A histidine sits at the heart of this binding site, in a loop, with a second histidine and an arginine for company. It belongs to SixA from Legionellaceae, a phosphatase that removes phosphate from phosphorylated histidines.

The target sequence is: MKIYLVQHGESLDKEMDPQQSLSPKGINDIEKLGQYLDHNKTEIDHIFHSGKRRAEQSASILASHFSSLMESEIHPGLNPLDDVNPIVSEINQQQKDIMLVGHMPFLGKLVSKLVVLDEEKSLVAFVPGTITCLERTDAGKWQINWIRRPDK

The starting design is a 72-residue helical minibinder: SEEARVETFRFFLEQLLGDWLGGEPDEEELYAYLAKKRRELRAGGERRKLAALARFRRRVDRVAAERARAAQ

Computed backbone of the complex, before any changes:
């Protein structure tokens, strides 16, 4: 069982865009990520996002690379400083391969809670457009499978 | 050890500062988190983490004040 944790693409500052839509670079980075996932024949069952504009846009772009029927869904509890424990519980109670499009520090805390059971440890240096693939072993332990960052 | 856990928390706070300066969380989300974390640590009797959080909050206050002045 695999899960995919995506930090949204680079977004505009609130002063430039109050909705903090993706910047042109953010859009390009997420498109390249989608192409990478498609090329590698990645399979997922669901794409969830926080509901913030930048996360929704990123999730929408990614969804277009999987299937014309794939749609992203808003999921509560994915904001930057939300408690990770409810999401950990949901992940551990299901068998589907899911993608979560969200924010730092939430995603970093989630990785560390799953992998080393301590959300305050630092394991992955996310930047906008980063994806981390986690895999659950047969023993029920989580491992970092791979990490991809966008090009400079 | 308790020492190691407190040091891990301090490092987490340093990374949180960097995240905030990088644009998210936003200031309102950060202050709400700090208030919530303070209550949790008080309830758990985590005196050393509380002291670290208080120092971090003062640092956030200074940065926020500097940013407010620069925006004028």
């Amino acid at each position: 069982m695999k899960i995919y944790l995506v930090q949204h693409g680079e977004s505009l500052d609130k002063e430039m865009d109050p909705q903090q839509s993706l910047s042109p670079k953010g859009i390009n980075d997420i498109e390249k990520l989608g192409q990478y996932l498609d090329h590698n024949k990645t399979e997922i069952d669901h794409i969830f996002h926080s509901g913030k504009r930048r996360a929704e846009q990123s999730a929408s772009i990614l969804a277009s690379h999987f299937s014309s029927l794939m749609e992203s869904e808003i999921h509560p509890g994915l904001n930057p400083l939300d408690d990770v424990n409810p999401i950990v519980s949901e992940i551990n109670q299901q068998q589907k391969d899911i993608m979560l499009v969200g924010h730092m520090p939430f995603l970093g805390k989630l990785v560390s809670k799953l992998v080393v059971l301590d959300e305050e440890k630092s394991l992955v240096a996310f930047v906008p457009g980063t994806i981390t693939c986690l895999e659950r072993t047969d023993a029920g332990k989580w491992q970092i499978n791979w990490i991809r960052r966008p090009d400079k | 050890s308790e020492e190691a856990r407190v040091e891990t928390f301090r490092f987490f706070l340093e990374q949180l500062l960097g995240d905030w300066l990088g644009g998210e969380p936003d200031e309102e989300e950060l202050y709400a988190y700090l208030a919530k974390k303070r209550r949790e640590l008080r309830a758990g009797g985590e005196r050393r983490k509380l002291a670290a959080l208080a120092r971090f909050r003062r640092r956030v206050d200074r940065v926020a004040a500097e940013r407010a002045r620069a925006a004028q």

The binder's first helix lies against target residues L81, P105, K109 and E120 to S122. The loop after it reaches toward the target's H8, H103 and R54, and the second and third helices add further contacts. Every structure here comes from a model, and every effect on binding is a prediction drawn from those structures, not a measurement. Each variant mutates the best binder so far, called the reference, and is compared with it.

What happens with K to I at position 37, where the binder's second helix forms a salt bridge with target E120? The variant ranks far worse. I37 has no lasting contact with the target, and binder residues T8, F9 and F11 lose packing against the target's E120 to S122 stretch. The salt bridge probably helps keep the first helix seated too.

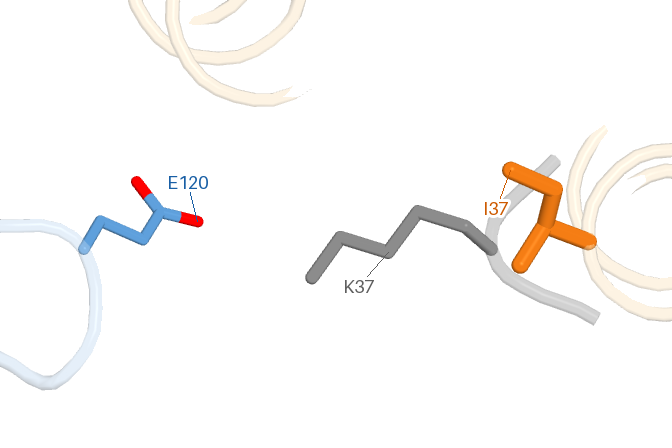
K to I at position 37 beside target E120, with the old side chain in gray, the new one in orange and the target in blue. These views use one predicted model apiece and draw its polar contacts as dashes; some don't hold up in repeat predictions, and the text doesn't count them.

How about E to Q at position 29 together with K to R at position 36? Binder E29 pairs with target K52 and rests against P80, while binder K36 only grazes target D83. This is expected to be a much weaker binder. R36 gains a hydrogen bond to the backbone of target L81, but Q29 keeps only faint contacts. The lost charge pair is a plausible cause, though the two mutations are not separated here.

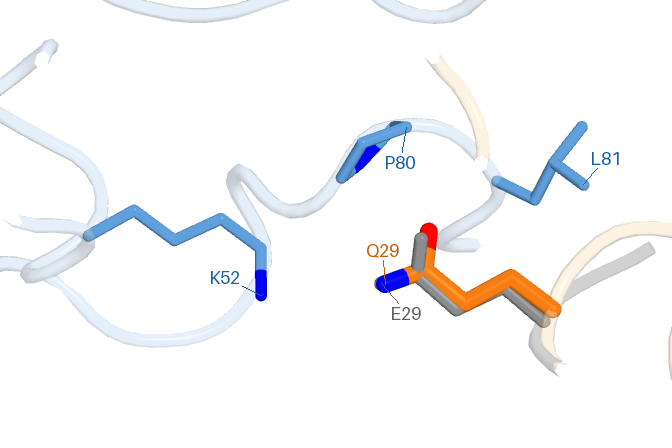
E to Q at position 29, with target K52, P80 and L81.

What does E to Q at position 24 do? This binder loop residue hydrogen bonds to target H8 and H103, packs against both and P80, and forms a salt bridge with R54. The mutation is predicted to diminish binding sharply, and the binder can no longer be placed reliably. Glutamine keeps the shape but drops the charge, which suggests that this phosphate-handling pocket wants an anion.

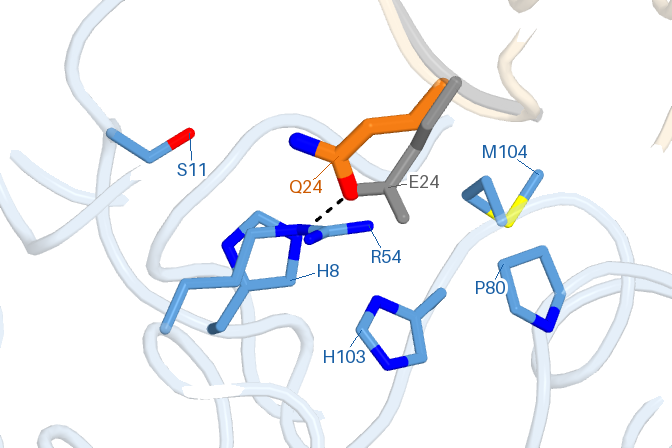
E to Q at position 24, among target H8, R54, P80 and H103.

What comes of D to N at position 19 with Y to F at position 33? Binder D19 brushes target M104 and P105, and binder Y33 leans on target L81. The pair ranks better and becomes the reference. Both new residues make much the same contacts as the old, so contacts do not explain the gain. Shedding a charge and a hydroxyl may make a nonpolar patch easier to cover, but neither mutation can be credited alone.

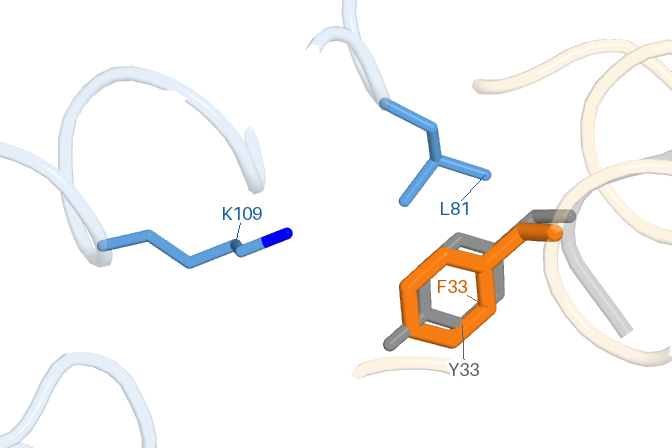
Y to F at position 33, with target L81 and K109.

How does the new reference respond to L to R at position 16, a first-helix residue that sits against target P105? It ranks far worse, with no trustworthy model of the complex. Leucine suits a proline ring, whereas a long, charged arginine is probably costly to bury there.

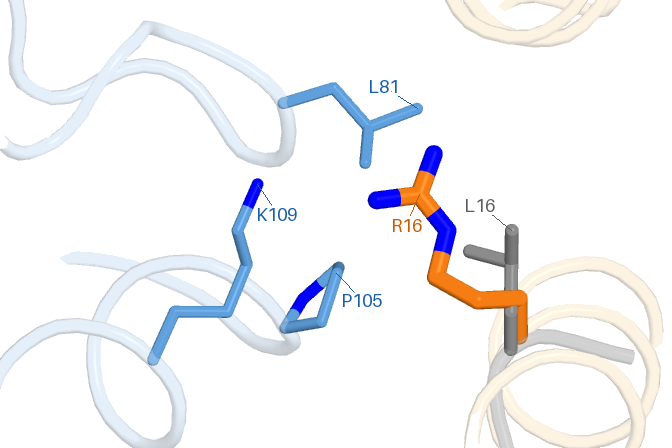
L to R at position 16, laid onto the earlier design's pose near target L81, P105 and K109.

What about F to L at position 11 plus D to N at position 26? Binder F11 packs against target S122, and binder D26 now only skims target K14. Predicted binding is essentially unchanged, and the reference stays. Neither new residue holds a steady contact, so the old contacts seem to contribute little.

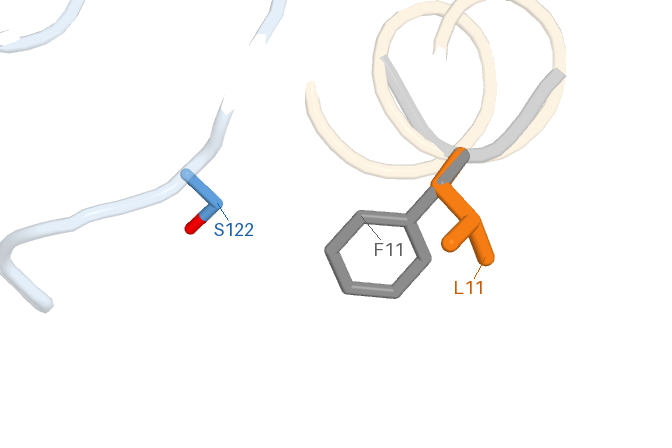
F to L at position 11, beside target S122.

What follows from T to Y at position 8 with F to I at position 33? Binder T8 lies against target E120 and K121, and binder F33 against target L81. A much weaker binder is expected, and its placement is uncertain. Tyrosine may crowd the first helix's contact, or the shorter, branched isoleucine may cover the target leucine poorly. Either could be responsible.

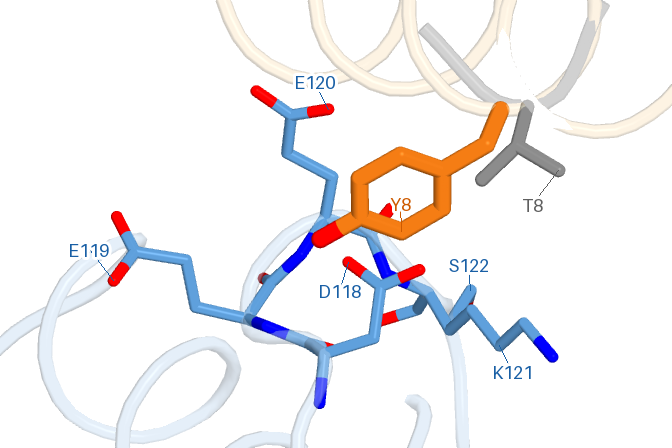
T to Y at position 8, laid onto the earlier design's pose along target D118 to S122.

What is the effect of E to G at position 29, the binder residue that pairs with target K52 and touches P80? The variant ranks far worse. G29 merely grazes target L81, although binder E24 picks up packing against target P80. As with glutamine here, losing the salt bridge may matter, and glycine could also loosen the second helix.

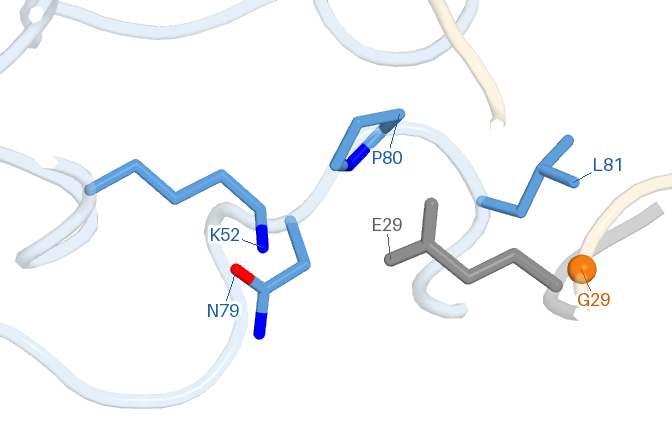
E to G at position 29, with target K52, N79, P80 and L81.

How does L to F at position 30 fare, where the binder has only a glancing contact with target L81? It is predicted to diminish binding greatly. F30 touches that residue just as lightly, so the contacts offer no explanation. The larger ring might disturb the binder's own packing.

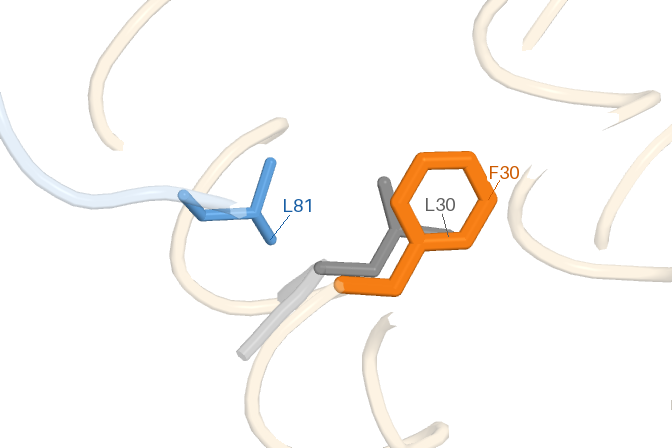
L to F at position 30, next to target L81.

What does E to Q at position 24 do now that the binder carries N19 and F33? The glutamate still engages target H8, H103 and R54. Once again the variant ranks far worse, and no dependable binding arrangement emerges. The same result in two backgrounds strengthens the case for a negative charge here.

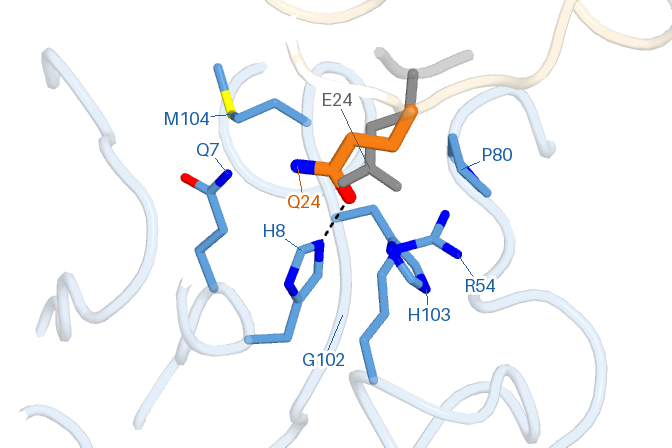
E to Q at position 24, with target Q7, H8, R54 and H103.

And K to F at position 49, where the binder's third helix forms its own salt bridge with target E120? This variant is expected to bind far more weakly. The model cannot settle on a complex, so the ring's contacts are unknown. Together with the result at position 37, this suggests that the target glutamate favors positive partners over hydrophobic ones at these positions.

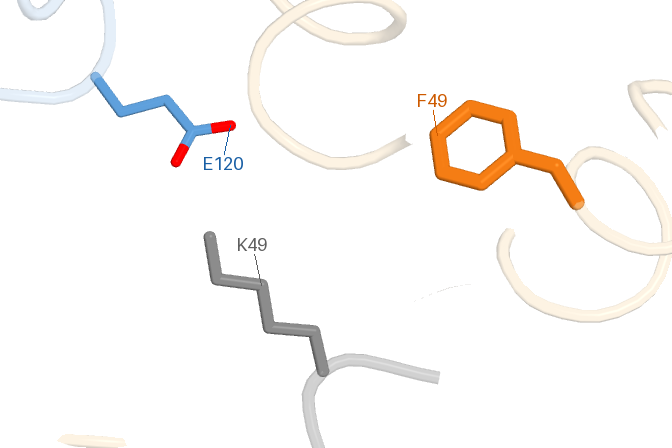
K to F at position 49, laid onto the earlier design's pose by target E120.

What happens when E to L at position 24 joins L to Q at position 30? Binder E24 occupies the target's histidine pocket, while binder L30 sits at the edge of target L81. The combination ranks far worse and has no reliable pose. Leucine can make neither the hydrogen bonds nor the salt bridge of glutamate, which could be reason enough, though Q30 may add to the cost.

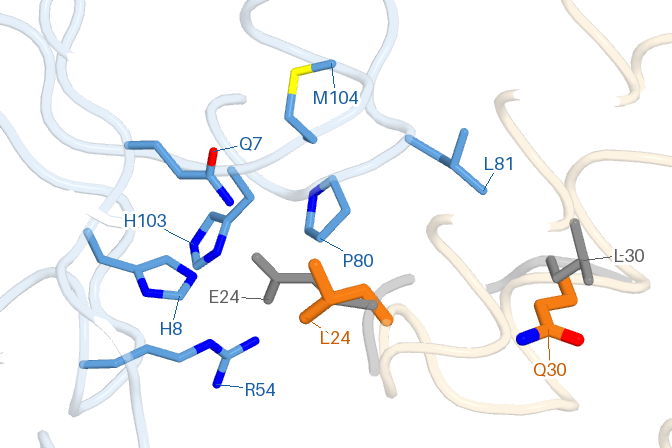
E to L at position 24 and L to Q at position 30, laid onto the earlier design's pose with target H8, R54, L81 and H103.

How about D to Y at position 26, the binder loop residue that lightly touches target K14? Predicted binding is greatly diminished, and the binder's placement becomes unclear. Since asparagine is tolerated here, the missing charge is an unlikely cause. The bulky ring may not fit this part of the loop.

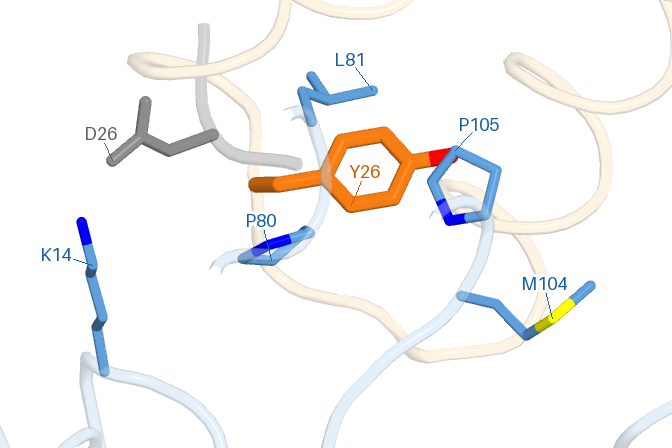
D to Y at position 26, with target K14, P80, L81, M104 and P105.

What does D to I at position 26 do, starting from that same light contact with target K14? It ranks about level with the reference and is not kept. The binder shifts: I26 meets target P80, N19 settles against target M104 and P105, and E24 gains a hydrogen bond to target Q7. Meanwhile binder T8 and F9 lose their packing around target E120 and K121, so gains and losses may cancel.

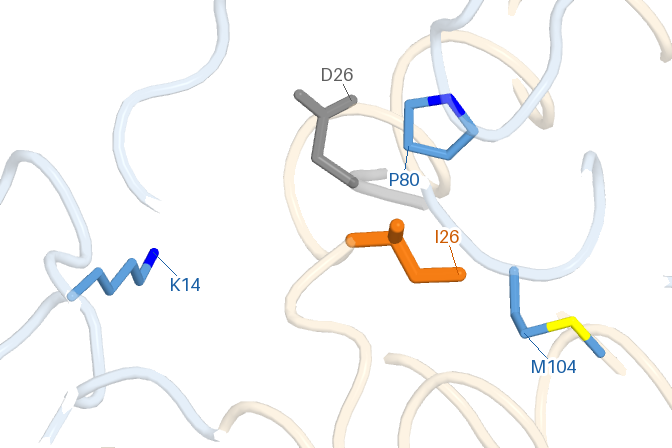
D to I at position 26, with target K14, P80 and M104.

What about E to L at position 24 alongside E to W at position 29? The first glutamate engages target H8, H103 and R54, and the second target K52 and P80. The result is expected to be a much weaker binder, with no convincing fit to the target. Both mutations remove a charge that single mutations suggest is useful, so both may contribute.

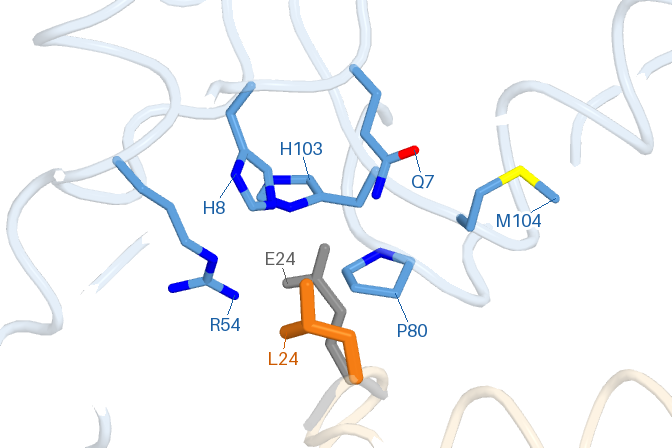
E to L at position 24, laid onto the earlier design's pose among target Q7, H8, R54 and H103.

Where does L to F at position 16 with P to A at position 25 lead? Binder L16 rests on target P105, and binder P25 on target L81. The variant ranks far worse, and its interface cannot be modelled with confidence. Phenylalanine may be too large for the leucine's spot, or alanine may leave the loop with too little packing surface.

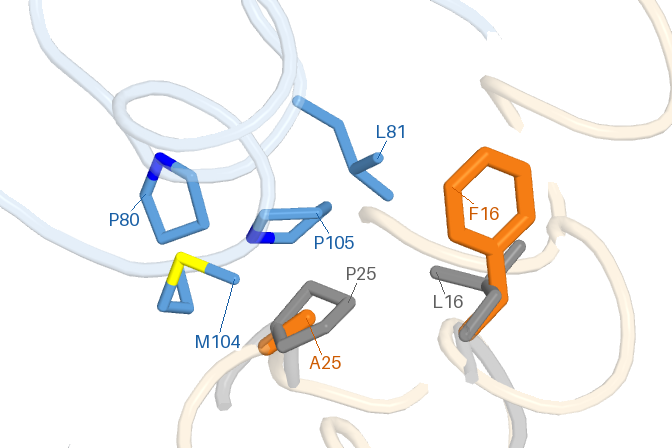
L to F at position 16 and P to A at position 25, laid onto the earlier design's pose near target P80, L81, M104 and P105.

What if L to F at position 16 comes with Q to K at position 15 instead? Binder Q15 hydrogen bonds to target S122, next to the leucine that covers target P105. This pair is also predicted to diminish binding severely, again without a clear pose. F16 is common to both variants, which makes it a suspect, but it is never tested alone.

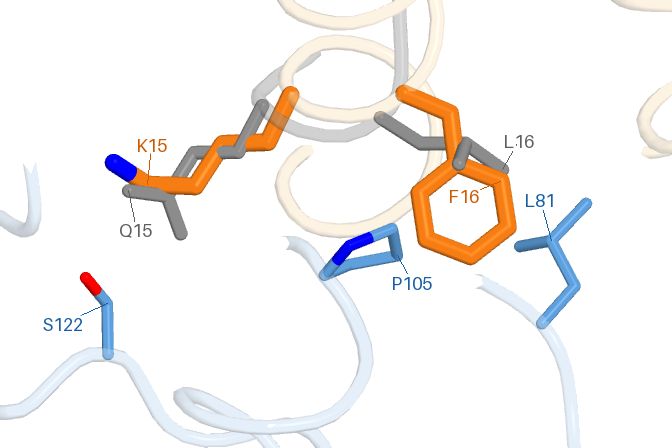
L to F at position 16 and Q to K at position 15, with target L81, P105 and S122.

How does Q to N at position 15 play out, at that same hydrogen bond to target S122? It is expected to be a stronger binder and takes over as the reference. The shorter N15 hardly reaches the serine, so the contacts do not account for the improvement. A hydrogen bond seen in a model is not necessarily worth preserving.

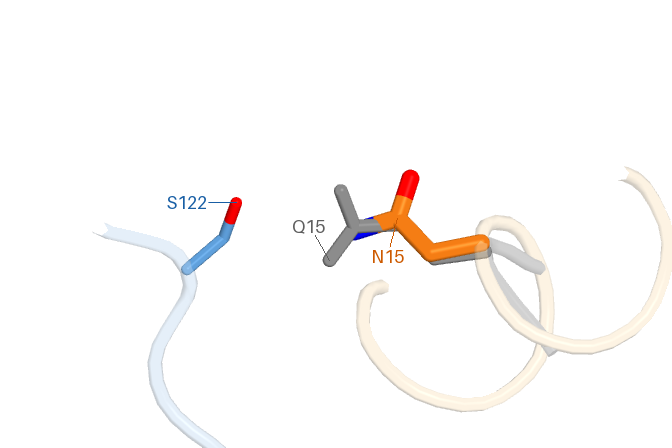
Q to N at position 15, beside target S122.

What comes of P to F at position 25, where the binder's loop touches target L81? The mutation is predicted to boost binding and is carried forward. F25 spreads across target P80, L81 and P105. Binder N19 gains packing against target M104, the backbone of binder G23 hydrogen bonds to target Q20, and binder E24 adds a hydrogen bond to target Q7. Binder E29 lets go of target K52 and P80, but fuller coverage of the nonpolar patch and a better-seated loop appear to outweigh that loss.

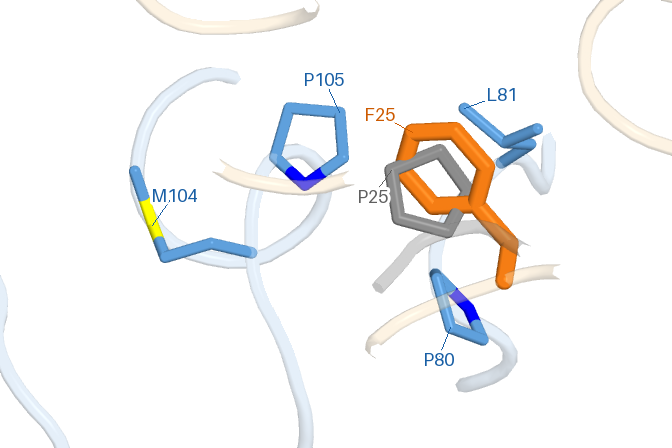
P to F at position 25, with target P80, L81, M104 and P105.

That variant is the best design overall, carrying N15, N19, F25 and F33. It ranks far better than the start, and its interface is predicted with confidence.

Its sequence is: SEEARVETFRFFLENLLGNWLGGEFDEEELYAFLAKKRRELRAGGERRKLAALARFRRRVDRVAAERARAAQ

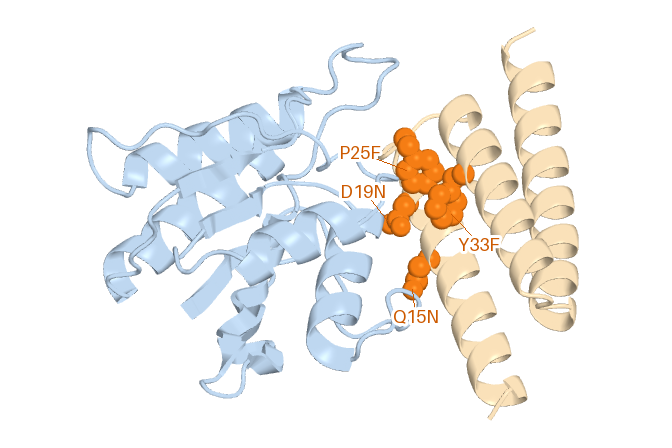
The whole final complex, with the target in pale blue, the binder in pale orange and the side chains that differ from the start as orange spheres.

The predictions favor a binder with charged anchors and a hydrophobic patch. One anchor is glutamate at position 24, which reaches target Q7, H8, R54 and H103, perhaps standing in for phosphate. Every variant that replaces it ranks far worse, even with glutamine. The other is the lysine pair at positions 37 and 49, facing target E120, where hydrophobic replacements are best avoided.

The target's P80, L81, M104 and P105 favor uncharged, mostly nonpolar partners: phenylalanine at binder position 25, leucine at 16, and the jointly introduced F33 and N19. Binder T8, F9 and F12 complete the modelled packing around target E120, though their individual worth is untested. Extra bulk is no general recipe, since variants with arginine or phenylalanine at 16, tyrosine at 8 or 26, or phenylalanine at 30 all rank far worse, some alongside a second mutation.

Glutamate at binder position 29 is the cautious choice, because every variant lacking it fares poorly, even though its salt bridge is absent from the final model. The predictions leave more freedom at position 11, which accepts leucine, and at 26, which accepts asparagine or isoleucine. At position 15 they favor the shorter asparagine over glutamine.